Antibody Fv mutations at a site on Ignicoccus hospitalis transcription factor E

The target was the TFE/IIEalpha-type helix-turn-helix domain of transcription factor E from Ignicoccus hospitalis, and the binder was an antibody Fv.

Target sequence: PLEELLEFVRSVAGEDGVRVFKELMRYEDISEEQLTETLGMKPNDVRRALYKLERYGLVRNYKIRNENDGTYIYYWYVDRETLN

Starting design: VH: QVQLVESGGGVVRPGRSLRLSCAASGFTIRYSRLNWVRQAPGKGLEWVAYINTITGSIYYRDSVKGRFTISRDDSKNTLYLQMNSLRTEDTAVYYCARFLLKPNPSTKQPVKEAVWGLGTTVTVSS VL: DIVMTQSPLSLSVTPGEPASISCRSSQSAESILGESYLDWYLQKPGHSPQLLIYLASNRASGVPDRFSGSGSGTEYTLKISRVEAEDVGVYYCMQTVRTPYTFGQGTKLEIK

Predicted starting complex, target first:
């Protein structure tokens, strides 16, 4: 039930968390930069929301090294297993 | 760029086994969601199985559950479908397919990519 | 399982004329967020399927604008405004809202 899930998300990560979580649900995974762009949110607000969601096991991440410059890109996704 | 190449099809008798391979290029299967889809001669498309390599989740259609097993070798960037206890109704062309919904920052609308291999033919007959 | 039912199963169309294919799902193909996870594929003779429409109404890259999709809930439509010879093949709708993913039976389009 979506409403119960989103109310829990709001309680642990605020309205920013709800916005971020809903956008994550649209995609298999998505980077912090992509989330910032699609949502029109400030980067720090996106990052803060992601880590609040992660603390409760609602989302997880993995990182891939950008071979061109050696930096890491973090991709986030909804942890479907925790939702039950 | 992104390609999927299936192999391992053949002609076998009922009750035997085959292992199909799906070699991927242009992306890493380590962080992917991949599907097996089949098509019996003269028939429509039928989804067979799915793996999410990020979470490790695997799903099978009921008619193959317990007989087919997805596995992978990340070092070879290859997905496998082990097909045991084959039946005549398993006769089909087997496709490996990647369906990916990506954000598009310019339009804020998702963009979907669907990549299919050319398929490999499995014939199960006595 | 969500059963996808296409209509008609076969079409014979004069070049330049429109074509319409419907797809009905036994359960809503909408995600919990209300997006329709309904795709349309064309399988040309001897080829793998190719994506035409995704999320009910978005054209995939390289697909001509004579193809359009619409619908919501359990009812979806693919339209071709002017059929061309290259449009021959079998059209499938597919839901990806819930596993097992399922396809319609296919609609074979031929040229008169």
């Amino acid at each position: 039930p979506l409403e119960e899930l989103l109310e829990f998300v709001r309680s642990v990560a605020g309205e920013d968390g709800v916005r971020v979580f809903k956008e994550l649900m649209r995609y298999e995974d998505i980077s912090e930069e992509q989330l910032t762009e699609t949502l029109g949110m400030k980067p720090n607000d996106v990052r803060r929301a992601l880590y609040k969601l992660e603390r409760y096991g609602l989302v997880r991440n993995y990182k891939i090294r950008n071979e061109n410059d050696g930096t890491y890109i973090y991709y986030w996704y909804v942890d479907r297993e925790t939702l039950n | 760029q992104v390609q999927l190449v299936e192999s391992g099809g053949g002609v076998v008798r009922p009750g035997r086994s085959l292992r199909l391979s799906c070699a991927a290029s242009g992306f890493t299967i380590r962080y992917s969601r991949l599907n097996w889809v089949r098509q019996a001669p003269g028939k429509g498309l039928e989804w067979v199985a799915y793996i999410n390599t990020i979470t490790g989740s695997i799903y099978y259609r009921d008619s193959v559950k317990g007989r087919f097993t997805i596995s992978r070798d990340d070092s070879k960037n290859t997905l496998y479908l082990q097909m045991n206890s084959l039946r005549t109704e398993d006769t089909a062309v087997y496709y490996c397919a990647r369906f990916l919904l990506k954000p598009n920052p310019s339009t804020k609308q998702p963009v979907k990519e669907a990549v299919w291999g050319l398929g490999t033919t499995v014939t199960v007959s006595s | 399982d969500i059963v996808m039912t296409q209509s008609p199963l076969s079409l014979s169309v004069t070049p330049g004329e429109p074509a319409s294919i419907s797809c009905r799902s036994s359960q809503s193909a909408e995600s919990i967020l209300g997006e329709s996870y309904l795709d349309w594929y064309l399988q040309k003779p001897g080829h793998s399927p190719q994506l035409l429409i995704y999320l009910a109404s978005n054209r995939a890259s390289g697909v001509p604008d004579r193809f359009s999709g619409s619908g919501s809930g359990t009812e979806y439509t693919l339209k071709i405004s002017r059929v061309e010879a290259e449009d021959v093949g079998v059209y499938y709708c597919m839901q990806t809202v819930r596993t097992p993913y399922t396809f319609g039976q296919g609609t074979k389009l031929e040229i008169k």

The target site comprised the Y27–I30 loop, loop residue D79, strand residues Y62, I64, Y75 and Y77, and helical residues including L2, M25, R26, E37, R80 and E81. Numbering is sequential along each chain. All structures and outcomes came from computational prediction, with no assay behind them. Each step mutated the best design so far, called the parent.

Step 1 combined heavy-chain Y31I/I58K/K102L with light-chain I32L and scored far below the starting design. Heavy-chain Y31 had rested against target Y62 and I64, and light-chain I32 against target L2 and M25, while the other mutated residues made little contact. The variant could not be placed reliably on the target, so the cause remained unclear.

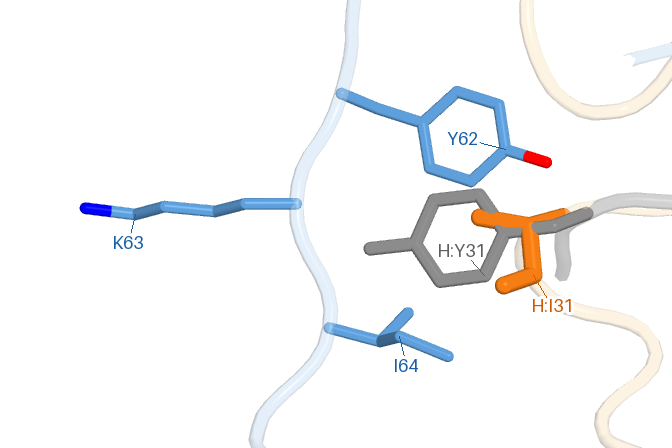
Heavy-chain Y31I with target Y62, K63 and I64, showing the old side chain in gray, the new one in orange and target residues in blue. Dashes in these pictures mark polar contacts in a single prediction; the text counts only contacts that most of the models share.

In step 2, heavy-chain K102S/Q109T with light-chain I32L sent computed binding sharply down, leaving no dependable binding geometry. Of these residues, only light-chain I32 had made substantial contact. Its replacement in both steps suggested that isoleucine's shape suited target L2 and M25, although I32L was never tested alone.

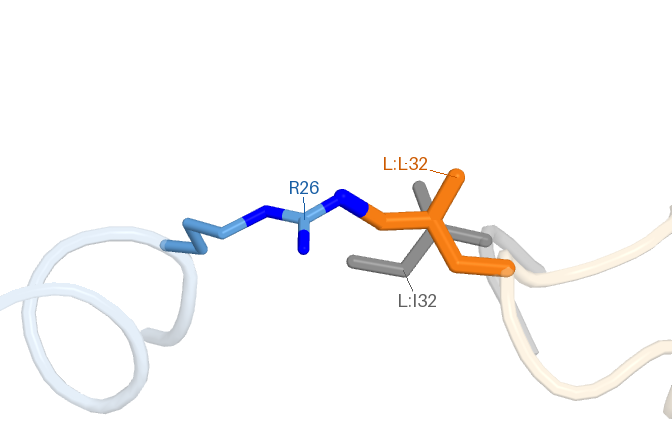
Light-chain I32L with target R26, the parent superimposed on the new model.

Step 3, heavy-chain R33Y/L101Y/K102S with light-chain E35W, ranked far lower. Heavy-chain R33 had formed a salt bridge with target E28, light-chain E35 another with target R26, and heavy-chain L101 had lain against target Y27. Exchanging complementary charges for bulky aromatics was a plausible cause, but the new complex was too uncertain to confirm it.

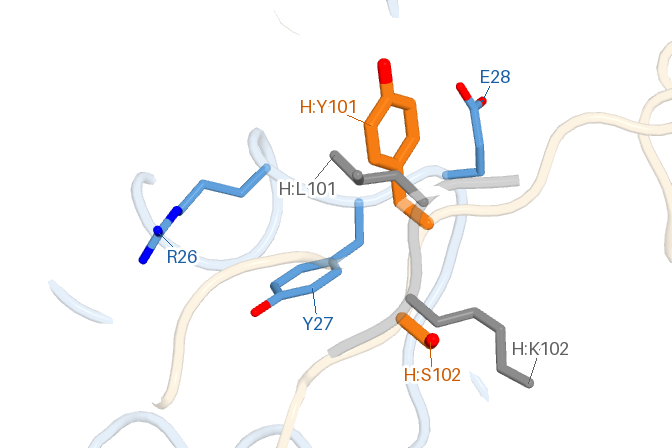
Heavy-chain L101Y/K102S with target R26, Y27 and E28.

With heavy-chain Y31P/I54V/P103S in step 4, the modelled interface deteriorated severely. Heavy-chain Y31 and I54 had together covered target Y62, I64 and Y77, while P103 in CDR-H3 met target Y27, I30 and Q34. Smaller or more polar replacements may have eroded this packing, though no reliable arrangement emerged.

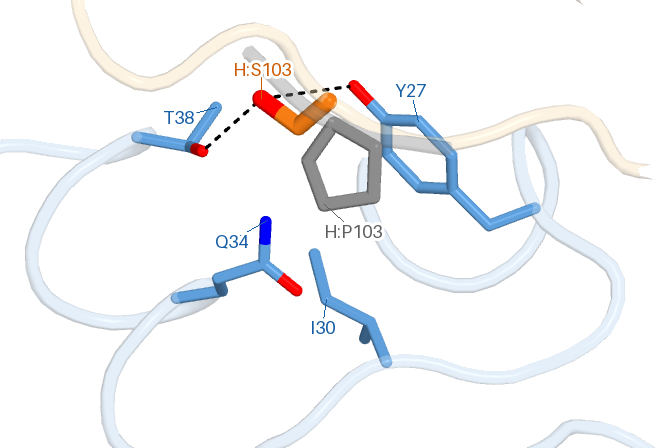
Heavy-chain P103S with target Y27, I30, Q34 and T38.

Step 5 joined heavy-chain I29P/N52R/Q109T to light-chain V97T and scored slightly above the starting design, becoming the parent. None of the original residues had touched the target consistently. Now heavy-chain P29 met target I64 and heavy-chain R52 formed a salt bridge with target E28, while neither threonine made a lasting contact. The additions may have just outweighed the loss of packing between heavy-chain Y31 and target Y62.

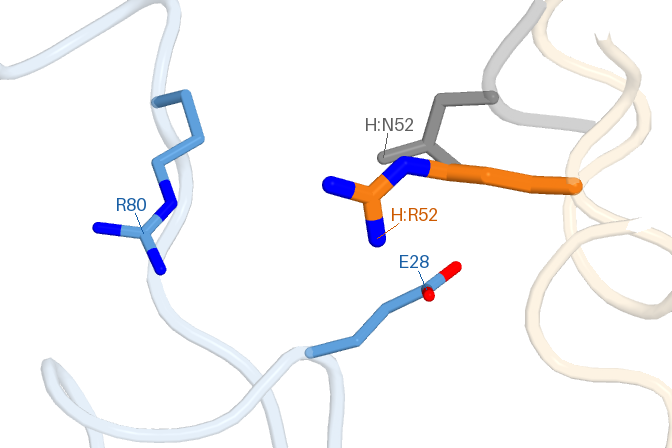
Heavy-chain N52R with target E28 and R80.

Heavy-chain R52N/K102P/P103S, in step 6, was predicted to diminish binding greatly. It removed the arginine paired with target E28 and the proline lying against target Y27, I30 and Q34. Because proline restricts the backbone, moving it one position earlier may also have reshaped CDR-H3, but the model was too uncertain to tell.

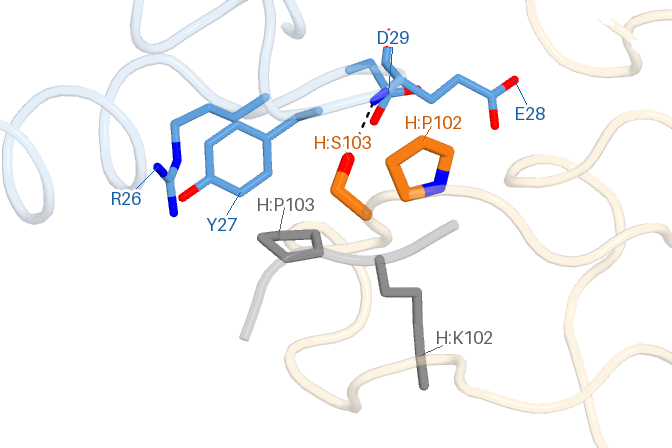
Heavy-chain K102P/P103S with target R26, Y27, E28 and D29, the parent superimposed on the new model.

Step 7, heavy-chain R52K/I54V with light-chain L33F, ranked lower than the parent. The binder shifted, and heavy-chain K52 lost the salt bridge to target E28 and sat near the similarly charged target R80. Light-chain F33 no longer reached target K22, and light-chain I32 left target L2. Gains elsewhere, including wider packing by heavy-chain V54 and a salt bridge from heavy-chain R33 to target D29, apparently did not compensate.

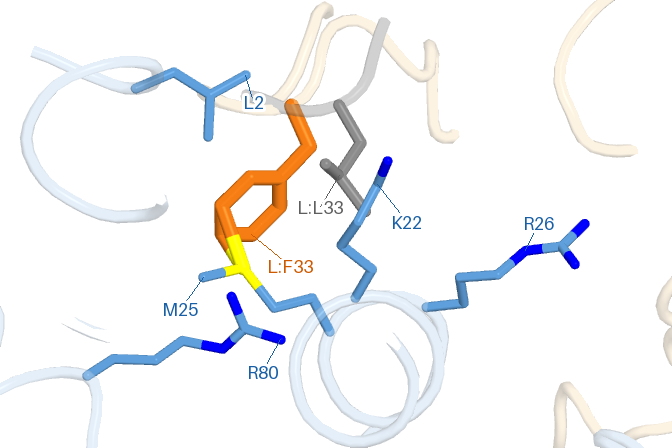
Light-chain L33F with target L2, K22, M25, R26 and R80.

In step 8, heavy-chain R52N/K102P/P103S/S106P scored far below the parent. This repeated step 6 with an extra proline at a CDR-H3 position lacking regular target contact. The same side chains facing target E28 and Y27 were removed, and again no trustworthy complex resulted.

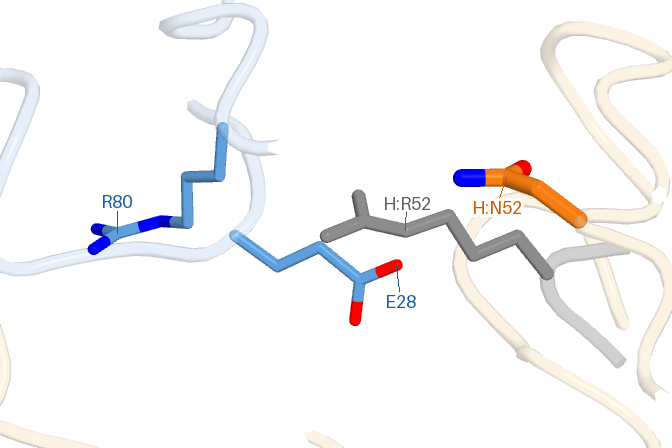
Heavy-chain R52N with target E28 and R80.

Step 9 made the single mutation heavy-chain P103E, and computed binding went down steeply. The proline had fitted against target Y27, I30 and Q34, in a region flanked by the acidic target residues E28, D29 and E37. A glutamate was probably repelled there, although its own contacts could not be established.

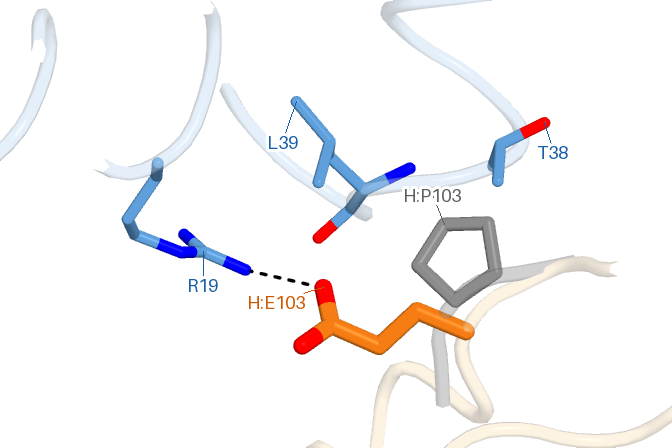
Heavy-chain P103E with target R19, T38 and L39, the parent superimposed on the new model.

With heavy-chain Y31N/K102S/P103R in step 10, the modelled interface improved, and this variant became the parent. Heavy-chain R103 kept the proline's packing and added a salt bridge to target E37 and a hydrogen bond to target T38. Heavy-chain N31 engaged target Y62 through packing and a backbone hydrogen bond. As the binder shifted, heavy-chain R30 paired with target D29 and heavy-chain L101 traded contact with target Y27 for backbone hydrogen bonding to target E28, while light-chain E35 lost its salt bridge. The contrast with glutamate suggested that positive charge suited heavy-chain position 103, though its share of the gain was not isolated.

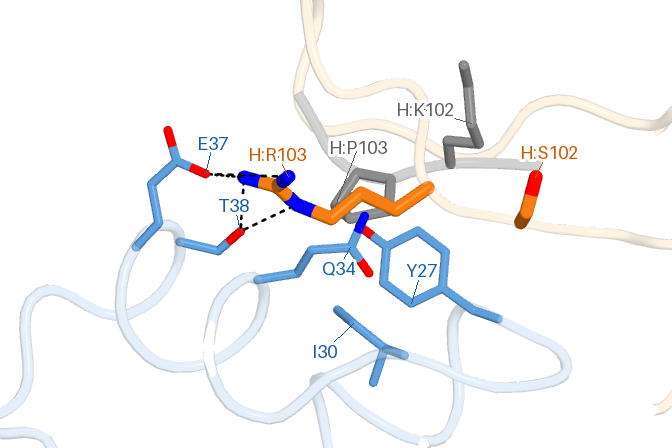
Heavy-chain K102S/P103R with target Y27, I30, Q34, E37 and T38.

Step 11, heavy-chain P29M/R30Y/I54W/T55R, ranked far lower. Heavy-chain Y30 touched target Y62 and I64 but could not replace the arginine's salt bridge to target D29. Heavy-chain M29 and R55 lost the contacts with target I64 and Y77, respectively, while heavy-chain W54 stayed on target Y62. Lost charge pairing and poorer coverage of the strands could both have contributed.

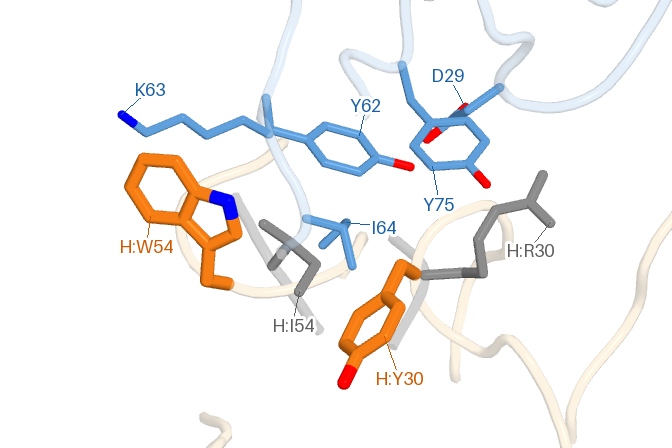
Heavy-chain R30Y/I54W with target D29, Y62, K63, I64 and Y75.

Heavy-chain L100R, alone in step 12, was predicted to boost binding and was carried forward. The leucine had only grazed target E28 and D29, whereas the arginine lay along E28 and formed a salt bridge with D29. Heavy-chain N31 also gained a hydrogen bond to the backbone of target E28. A long cationic side chain appeared to suit this acidic loop better than a nonpolar one.

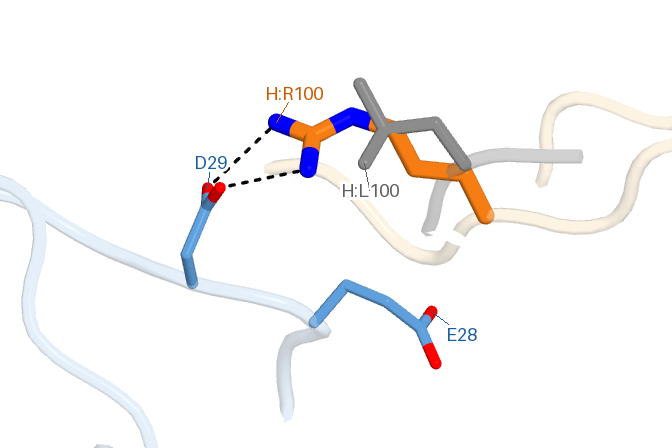
Heavy-chain L100R with target E28 and D29.

Step 13 introduced heavy-chain R30L, which scored far below the parent. Leucine preserved packing against target Y62, I64 and Y75 but gave up the salt bridge to target D29 and the hydrogen bond to Y62. Neighbouring heavy-chain N31 also lost its hydrogen bonding to the acidic loop. This implied that the arginine's charged tip helped hold CDR-H1 in place, which hydrophobic contact alone could not do.

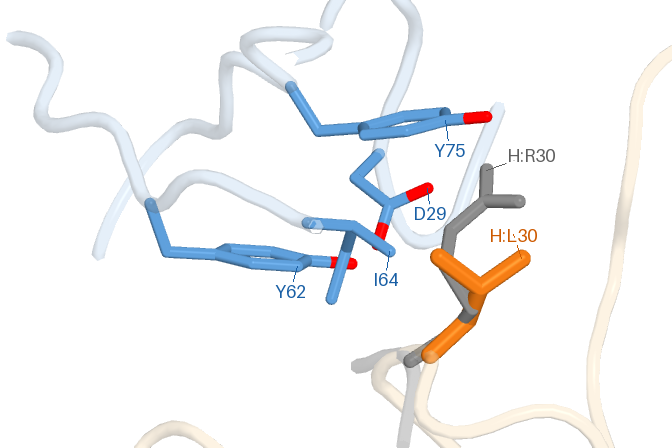
Heavy-chain R30L with target D29, Y62, I64 and Y75.

In step 14, heavy-chain P29I/R33K/F99I with light-chain Y37E drove computed binding far down. Only heavy-chain R33, paired with target E28, had been closely engaged. Lysine may have reproduced that pairing poorly, or the other mutations may have disturbed the loops. Without a credible model of the complex, these possibilities could not be separated.

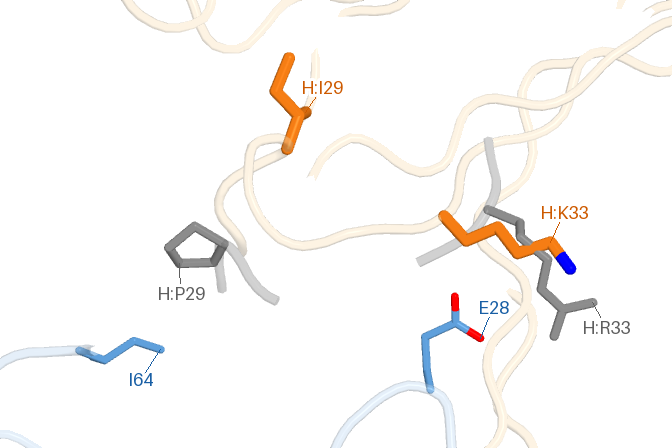
Heavy-chain P29I/R33K with target E28 and I64.

Step 15 combined heavy-chain N31H/T55V with light-chain I32W/L33E, and the modelled interface deteriorated greatly. The heavy-chain replacements kept their contacts, light-chain W32 additionally reached target L5, L83 and N84, and light-chain E33 paired with target R80. Heavy-chain R33 came near the like charge of R80 and heavy-chain I54 left target Y77, but the contacts did not explain so large a drop.

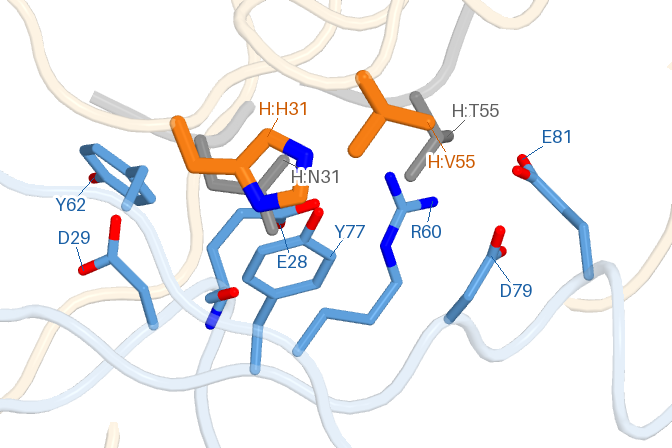
Heavy-chain N31H/T55V with target residues including E28, D29, Y62 and Y77.

Step 16, heavy-chain N31I/R52N/I54V with light-chain L33F, ranked about level with the parent, which was retained. Heavy-chain I31 kept the backbone hydrogen bonds to target D29 and Y62, which require no polar side chain. Heavy-chain N52 gave up salt bridges to target E28 and E81 but also removed a positive charge near target R80, perhaps an even trade. Heavy-chain R30 lost its hydrogen bond to target Y62, hinting that the salt bridge had been the costlier loss in step 13.

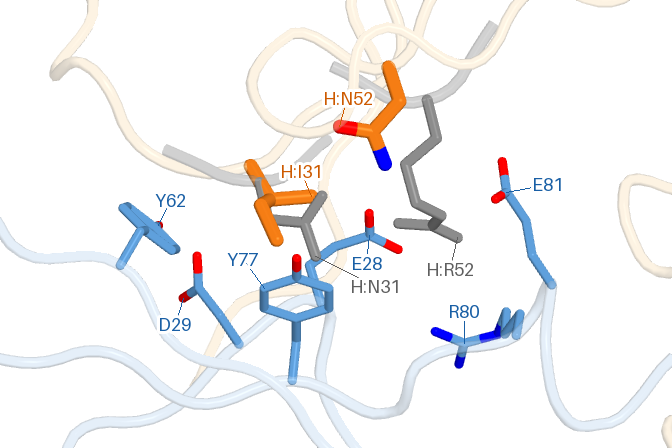
Heavy-chain N31I/R52N with target E28, D29, Y62, Y77, R80 and E81.

The best design overall came from step 12 and ranked far higher than the start, with a confidently predicted interface. It carried heavy-chain I29P/Y31N/N52R/L100R/K102S/P103R/Q109T and light-chain V97T.

Final design: VH: QVQLVESGGGVVRPGRSLRLSCAASGFTPRNSRLNWVRQAPGKGLEWVAYIRTITGSIYYRDSVKGRFTISRDDSKNTLYLQMNSLRTEDTAVYYCARFRLSRNPSTKTPVKEAVWGLGTTVTVSS VL: DIVMTQSPLSLSVTPGEPASISCRSSQSAESILGESYLDWYLQKPGHSPQLLIYLASNRASGVPDRFSGSGSGTEYTLKISRVEAEDVGVYYCMQTTRTPYTFGQGTKLEIK

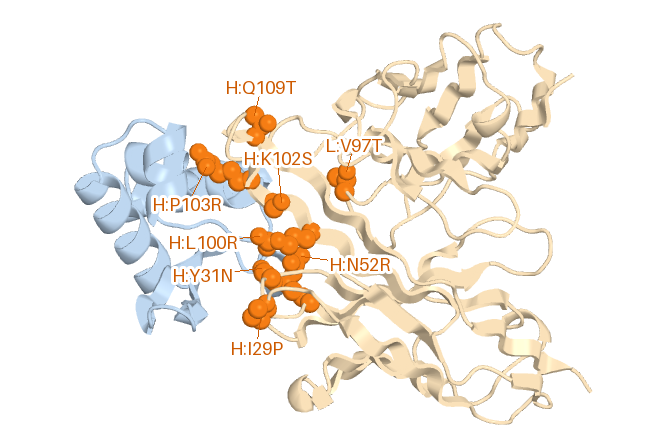
The final complex, with the target in pale blue, the binder in pale orange and side chains that differ from the start as orange spheres.

The predictions favored heavy-chain arginines facing the target's acidic residues. Single mutations supported R30 and R100, both paired with target D29. The evidence was less direct for heavy-chain R103, which combined packing with a salt bridge to target E37, and heavy-chain R33, paired with target E28. Heavy-chain R52, close to target R80, appeared replaceable.

Around these charges, the models favored backbone hydrogen bonds from heavy-chain positions 31 and 101, with asparagine or isoleucine tolerated at 31 in the final background. They also retained an aliphatic heavy-chain residue 54 on target Y62, hydrophobic light-chain residues 32 and 33 around target M25, and light-chain E35 opposite target R26. The clearest things to avoid were glutamate at heavy-chain 103 and loss of the charge at heavy-chain 30. Every variant with heavy-chain P103S or a replacement for light-chain I32 also ranked far lower, though always alongside other mutations, and added contacts alone did not ensure better predicted binding.